A minibinder for a putative pre-16S rRNA nuclease

A tyrosine sits on a loop of the target, a putative pre-16S rRNA nuclease from Myxococcota, offering a broad aromatic ring for a binder to cover. Around it, the site combines nonpolar side chains, histidines and scattered charges. Every complex described here is a predicted structure, and every effect on binding is computed from such structures rather than measured.

The target sequence is: MVRVAALDLGEARVGVALADELSMYAHPRGFIPAKPRDAFLAKLKELVASEGITHWVVGLPLDMRGGEGDAARKVRLLSQQIADATGCEIELWDERLSTVQAKRHLDASDMKKRNKRAHIDEASAVVILQAFLDRPARVPSRR

The 87-residue starting binder is: QEEKLDEDEREIYSFYYEHIKRNINKLEKLAKSDDLQLKIEKLKQPLKKFKLLIKSGGSYKKVEKQYEKVVKEIEEIAKEIKEYLEQ

Co-folded model of the target and the binder:
Amino acid sequence: MVRVAALDLGEARVGVALADELSMYAHPRGFIPAKPRDAFLAKLKELVASEGITHWVVGLPLDMRGGEGDAARKVRLLSQQIADATGCEIELWDERLSTVQAKRHLDASDMKKRNKRAHIDEASAVVILQAFLDRPARVPSRR
Amino acid sequence: QEEKLDEDEREIYSFYYEHIKRNINKLEKLAKSDDLQLKIEKLKQPLKKFKLLIKSGGSYKKVEKQYEKVVKEIEEIAKEIKEYLEQ
């Protein structure tokens, strides 16, 4: 049984999106404080248990030429910690393949002090997950 | 207590409305039984209500409650479609 979720690994808050059981539709599923790390990982384990998550899609912030800077390296390291803690498989998703940056501007500093509503913290994770779910098939099926 | 949506919140809920609408169209193509088709058709009413609440600038609590209802119904229909296709 496959149940896919996505994480938008922000410095202060991590947005969560969850796919339906057909893996066709991504919806927001809350956010988790990024720190302290042990508490963050414990919350992810709770989500895995409650939702039956088997795979995490994690946005990978590559530069314009596909190179990895400091941000991408941090994401890879944290993703390994997430995999180890949750037992889930990790799918790293190139953020250049979606409009993630356009949705992240909604997290602008003007909204930082507000009680964030309307699932704004999850919007980037929804975009990431939906792009992953909508990815074209690479190999034709004979089935 | 019953706060109205601001412009940013309306924009976010409008994004989720369009997102839902596109995914209902995908589910409709997979719904192979008359029962499943009826359930998808019945979902269009709650979706229309969600849109109207966003446009009228309804209270945050009413809009969020309607959003959660629509998402839950989509998840239930997707599960039923999956079960139908796997039998």

That tyrosine is the target's Y25, and the binder meets the site with its first and third helices. Helix 1 runs from the target's loop around R117 to I120, along the helix bearing A123, V126 and Q130, to Y25 and M24. Helix 3 passes the target's H119, P28 and H27 and reaches D20, E21 and L22. All mutations are in the binder, and each round is made on, and compared with, the best design so far.

1. What happens with Y to F at position 13 and K to L at position 82? The pair is predicted to be very harmful, leaving no reliable model of the complex. Before, Y13 in helix 1 rests on the target's A118, and K82 in helix 3 lies against its E21 and L22. The mutations remove a hydroxyl and a positive charge near an acid. Either loss could matter, but we cannot separate them, and the starting design stays.

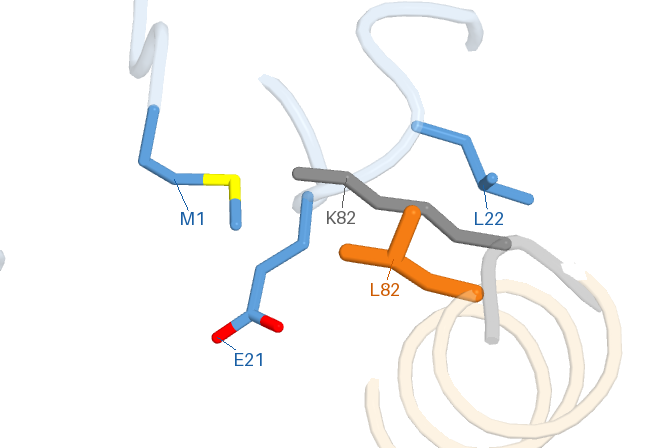
K to L at position 82 near the target's M1, E21 and L22, with the old side chain gray, the new one orange and target residues blue. Each close-up shows one of several predicted models, with close polar atoms joined by dashes; the text counts only contacts that most of the models share.

2. How does L to D at position 27 fare? It is computed to be strongly unfavorable, with no dependable placement of the binder. L27 in helix 1 only grazes the target's L22, so lost contact hardly explains this. More plausibly, the leucine supports the binder's own helical packing, where a charged aspartate would be costly to bury.

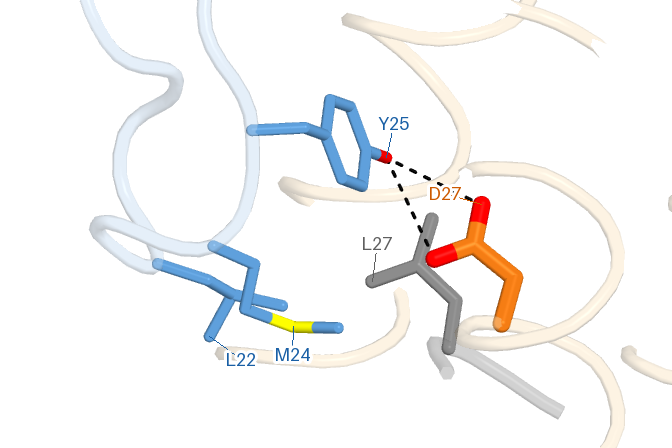
L to D at position 27, with the target's L22, M24 and Y25.

3. Now take helix 3: what of Y to R at position 60 with I to Y at position 81? Together they are predicted to be harmless, without any gain, and are not kept. The new side chains meet the same target residues as the old, R117 and L22 respectively. The binder's E3 and E9 lose their salt bridges to the target's R117, but its D6 takes up that arginine and E3 turns to the target's K116. The charges seem able to trade partners.

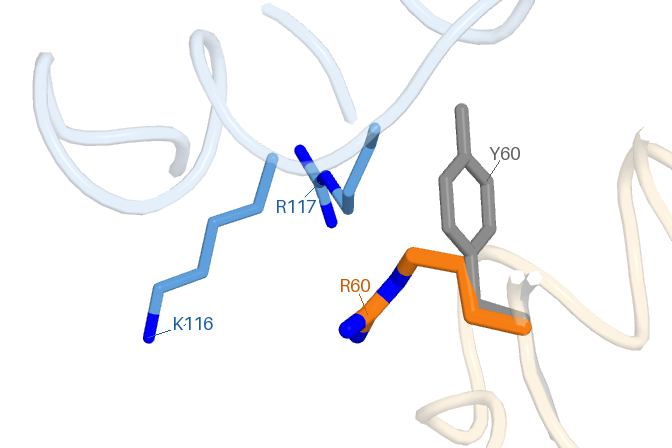
Y to R at position 60, with the old binder laid onto the new pose, near the target's K116 and R117.

4. Does V to I at position 71 make a difference? The computed effect is neutral, so valine stays. V71 in helix 3 leans on the target's H27, and the larger isoleucine reaches Y25 as well. However, the binder's I74 loses its contact with Y25, suggesting that packing is redistributed more than increased.

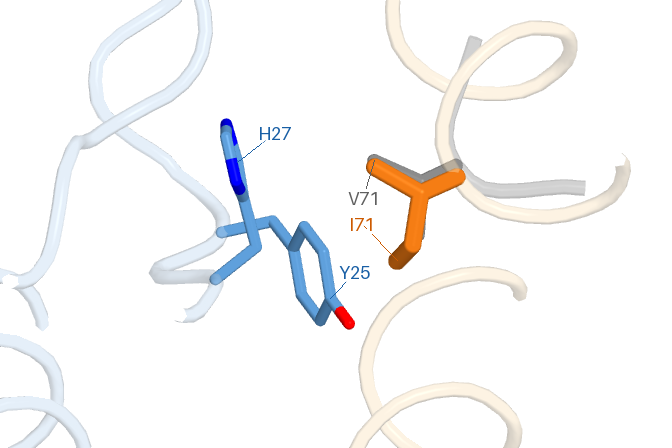
V to I at position 71, with the target's Y25 and H27.

5. What about K to I at position 26? This mutation is predicted to be harmful and is dropped. K26 in helix 1 lies against the target's M24 and forms a salt bridge with its D134. Isoleucine keeps the methionine contact but has no charge to offer. Lysine likely suits this spot because its hydrocarbon stem and charged tip serve different neighbors.

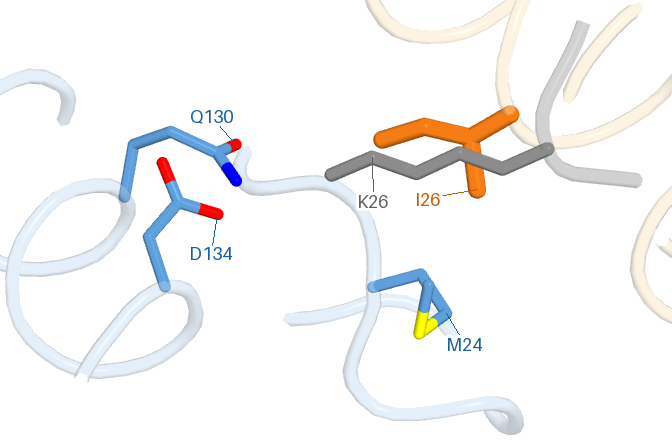
K to I at position 26, with the target's M24, Q130 and D134.

6. Staying in helix 1, how do I to F at position 12 and L to I at position 30 do? The combination is computed to be unfavorable and is set aside. I12 nestles among the target's L106, A118 and I120, whereas phenylalanine meets I120 and A123. Position 30 touches the target's M24 with either side chain. The contacts point to a poorer fit for the ring, though the mutation at 30 may share responsibility.

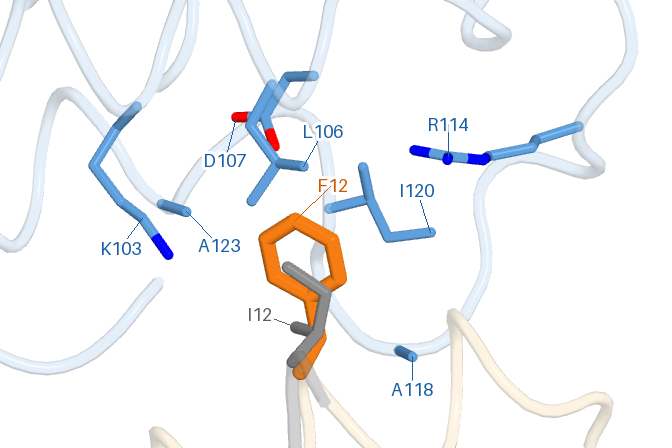
I to F at position 12, with target residues including L106, A118, I120 and A123.

7. What follows from H to W at position 19 plus E to M at position 64? They are predicted to be severely harmful, and no trustworthy complex emerges. H19 in helix 1 contacts the target's Y25 and V126 and hydrogen bonds to Q130 and the A26 backbone. E64 in helix 3 hydrogen bonds to the target's H119. Tryptophan may be too bulky for its polar niche, and methionine is a poor hydrogen bond partner, but either could be the cause.

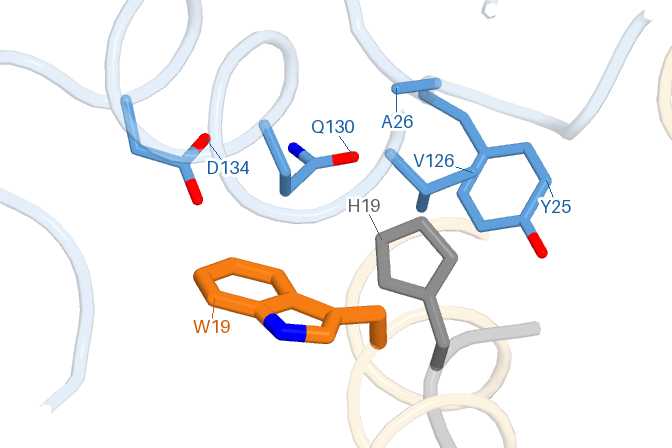
H to W at position 19, with the target's Y25, A26, V126, Q130 and D134.

8. And if we combine I to L at position 12 with Y to F at position 13? The result is computed to be unfavorable, so neither is retained. Leucine gives up the isoleucine's hold on the target's L106, A118 and I120 and merely brushes H119 and A123. F13 leaves the target's A118 and finds no lasting partner. The binder's F15 and Y16 also shed contacts, as though this stretch of helix sits less snugly. Y to F has appeared in both round 1 and this one, but never alone, so its role is unproven.

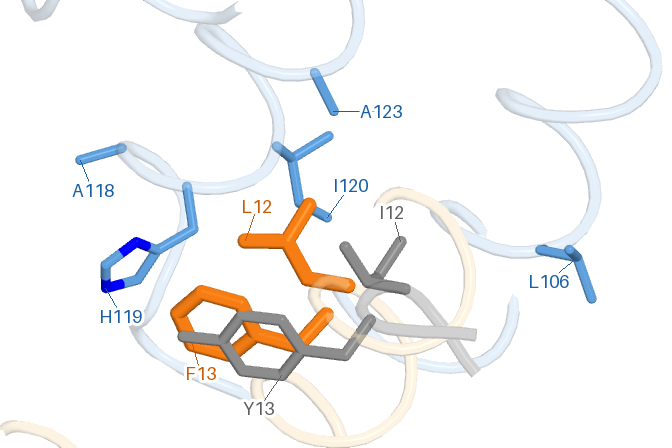
I to L at position 12 and Y to F at position 13, with the target's L106, A118, H119, I120 and A123.

9. Where does K to L at position 79 leave us? It is predicted to be harmless but no improvement, and lysine remains. Both side chains lie against the target's E21 from helix 3. This lysine makes no salt bridge in the model, which may be why its charge is dispensable.

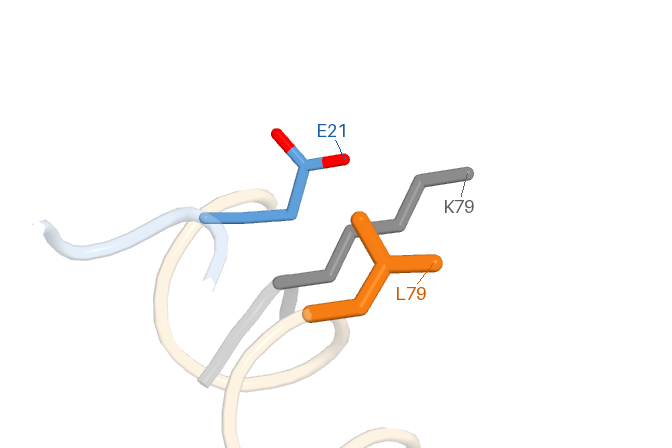
K to L at position 79, with the target's E21.

10. What do D to Y at position 8 and A to S at position 78 bring? The pair is predicted to be helpful and gives a new best design so far. In helix 1, D8 touches the target's M111, while tyrosine lies against R114 and I120 and hydrogen bonds to the K103 backbone. In helix 3, serine keeps alanine's contacts with the target's D20 and L22 and adds a hydrogen bond to D20. The binder's Y13 also gains a hydrogen bond to the target's A118 backbone, and I12 shifts from A118 to A123. Both mutations offer a hydroxyl to a nearby acceptor, and either may supply the benefit.

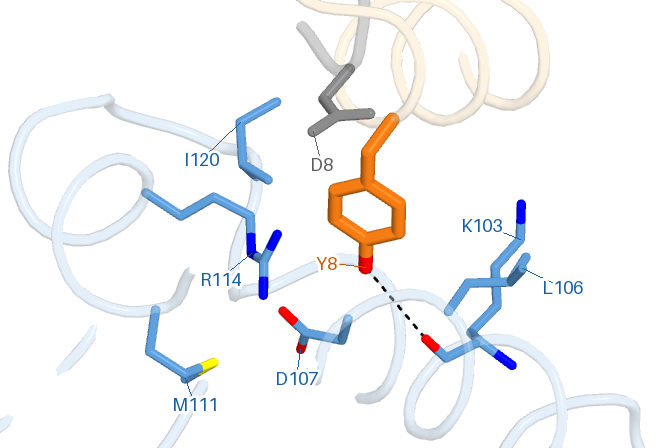
D to Y at position 8, with target residues including K103, M111, R114 and I120.

11. With those in place, how does E to V at position 11 turn out? It is computed to be unfavorable and is discarded. E11 in helix 1 scarcely reaches the target's K103, and valine only skims H105. Farther off, the binder's E64 loses a hydrogen bond to the target's A118 backbone. The local contacts explain little, though valine's weaker preference for helices may contribute.

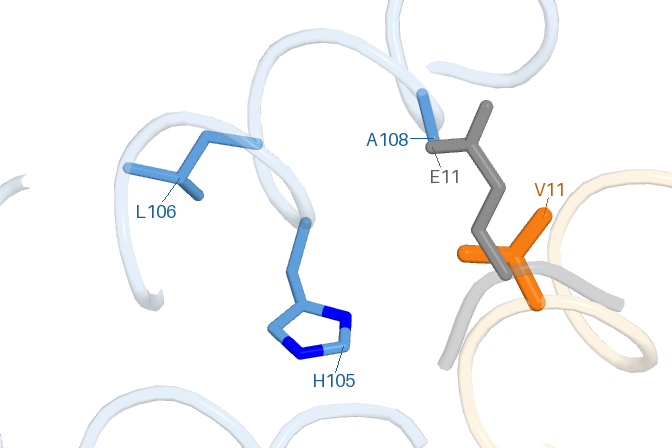
E to V at position 11, with the target's H105, L106 and A108.

12. What should we expect from H to N at position 19 with F to L at position 50? These are computed to be favorable, and both are carried forward. Asparagine keeps histidine's contact with the target's Y25 and its hydrogen bond to Q130, though in this model it lets go of V126 and the A26 backbone. Position 50, in helix 2, has no persistent target contact before or after. A compact polar residue may fit position 19 better, consistent with round 7, but the gain could instead come from within the binder's fold.

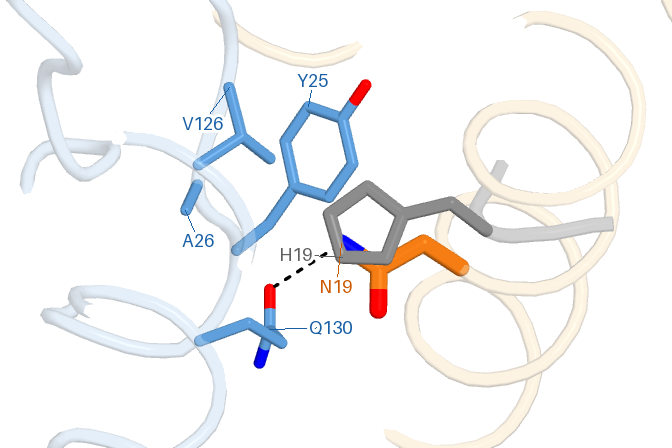
H to N at position 19, with the target's Y25, A26, V126 and Q130.

13. Does E to Q at position 3 matter? It is predicted to be harmless, and the best design so far is unchanged. E3, in the binder's opening loop, forms a salt bridge with the target's R117, which neutral glutamine hardly touches. An ion pair from a loop near the chain's end is probably flexible and worth little.

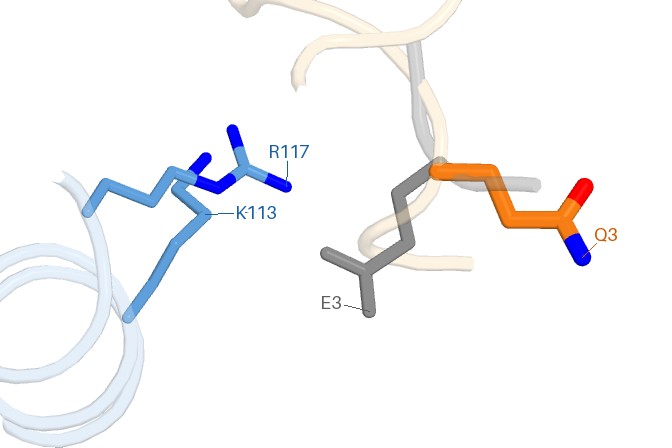
E to Q at position 3, with the target's K113 and R117.

14. What comes of I to T at position 12? The outcome is computed to be neutral, and isoleucine is kept. I12 now contacts the target's I120 and A123, while threonine holds only I120, and the binder's Y13 loses its hydrogen bond to the target's A118 backbone. Threonine branches next to the backbone as isoleucine does, unlike phenylalanine or leucine. That shape may count, although those residues were tried in pairs and on an earlier design.

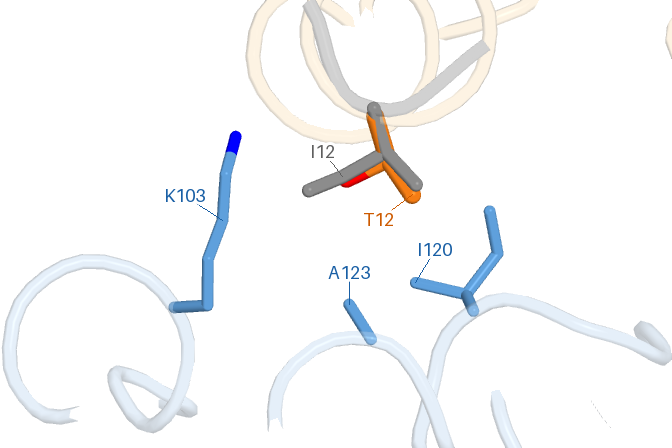
I to T at position 12, with the target's K103, I120 and A123.

15. How about Y to F at position 67? This mutation is predicted to be helpful and joins the best design so far. Either ring, projecting from helix 3, rests on the target's P28 and H119, so the contacts alone do not explain the gain. The tyrosine's hydroxyl makes no hydrogen bond to the target, and removing it may avoid the cost of burying an unpaired polar group.

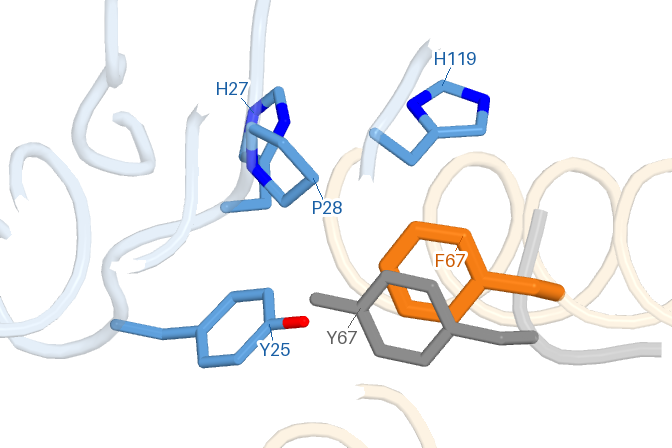
Y to F at position 67, with the target's Y25, H27, P28 and H119.

16. What is the effect of E to V at position 9? The prediction is that it is harmful, so glutamate stays. E9 in helix 1 lies against the target's R117 and I120 and forms a salt bridge with R117, whereas valine touches only H119. The binder's E3 loses its bridge to R117 too. Unlike in round 3, no other acid takes over that arginine, which may explain the difference.

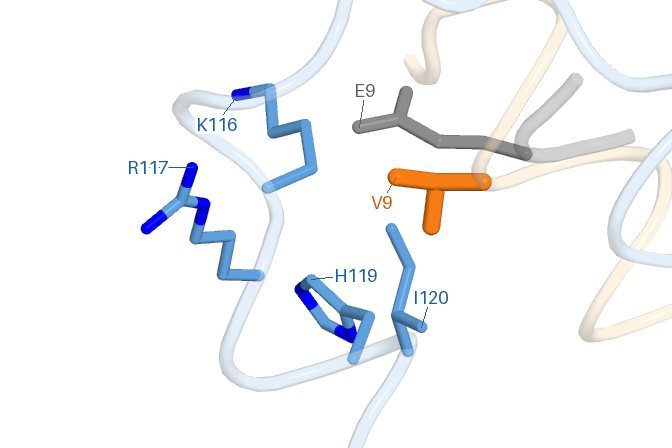
E to V at position 9, with the target's K116, R117, H119 and I120.

17. How do L to M at position 30 and V to D at position 71 perform together? They are predicted to be harmless, with no advantage, and are not adopted. Methionine keeps leucine's contact with the target's M24 and adds L22. Aspartate stays against the target's H27, hydrogen bonds to it and to Y25, and forms a salt bridge with R29. Meanwhile the binder's Y16 and N19 lose hydrogen bonds to the target's backbone at A123 and A26. Those losses, and the cost of stripping water from aspartate, may cancel the gains.

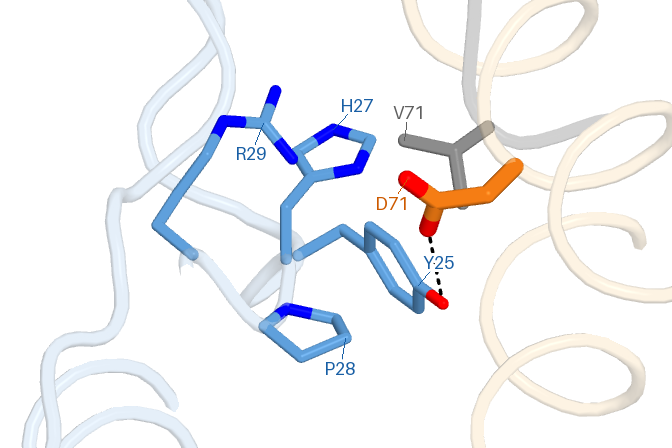
V to D at position 71, with the target's Y25, H27, P28 and R29.

The best design overall comes from round 15 and carries Y8, N19, L50, F67 and S78. Its modelled interface is confident, and it is computed to be far more favorable than the start.

Its sequence is: QEEKLDEYEREIYSFYYENIKRNINKLEKLAKSDDLQLKIEKLKQPLKKLKLLIKSGGSYKKVEKQFEKVVKEIEEISKEIKEYLEQ

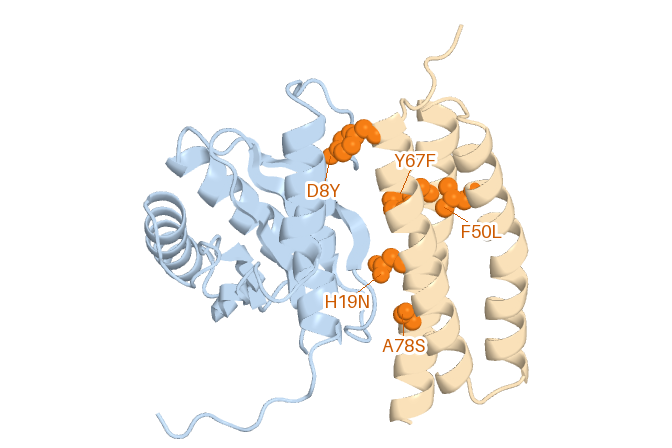
The final complex, with the target pale blue, the binder pale orange and side chains that differ from the start as orange spheres.

So what does this target want from a binder? The predictions favor an aromatic center. The binder's F15 covers the target's K103, V126 and V127, and its Y16 lies among P28, H119, A123 and V126 while hydrogen bonding to the backbone. The binder's I20, N23 and I74 surround the target's Y25. These positions are never mutated, so their importance is inferred from structure. Beside the target's P28 and H119, position 67 is computed to do better with phenylalanine than with tyrosine.

Around that center, the predictions favor polar groups with definite partners: lysine at 26 for the target's D134 and glutamate at 9 for its R117. They also favor tyrosine at 8 near the target's I120, asparagine at 19 for Q130 and serine at 78 for D20, although each arrives as part of a pair. Position 12 accepts isoleucine or threonine, while positions 3, 71 and 79 look tolerant.

The models advise against aspartate at 27, isoleucine at 26 and valine at 9 or 11. With less certainty, because the mutations are paired, they also discourage tryptophan at 19, phenylalanine or leucine at 12, and removing the hydroxyl at 13.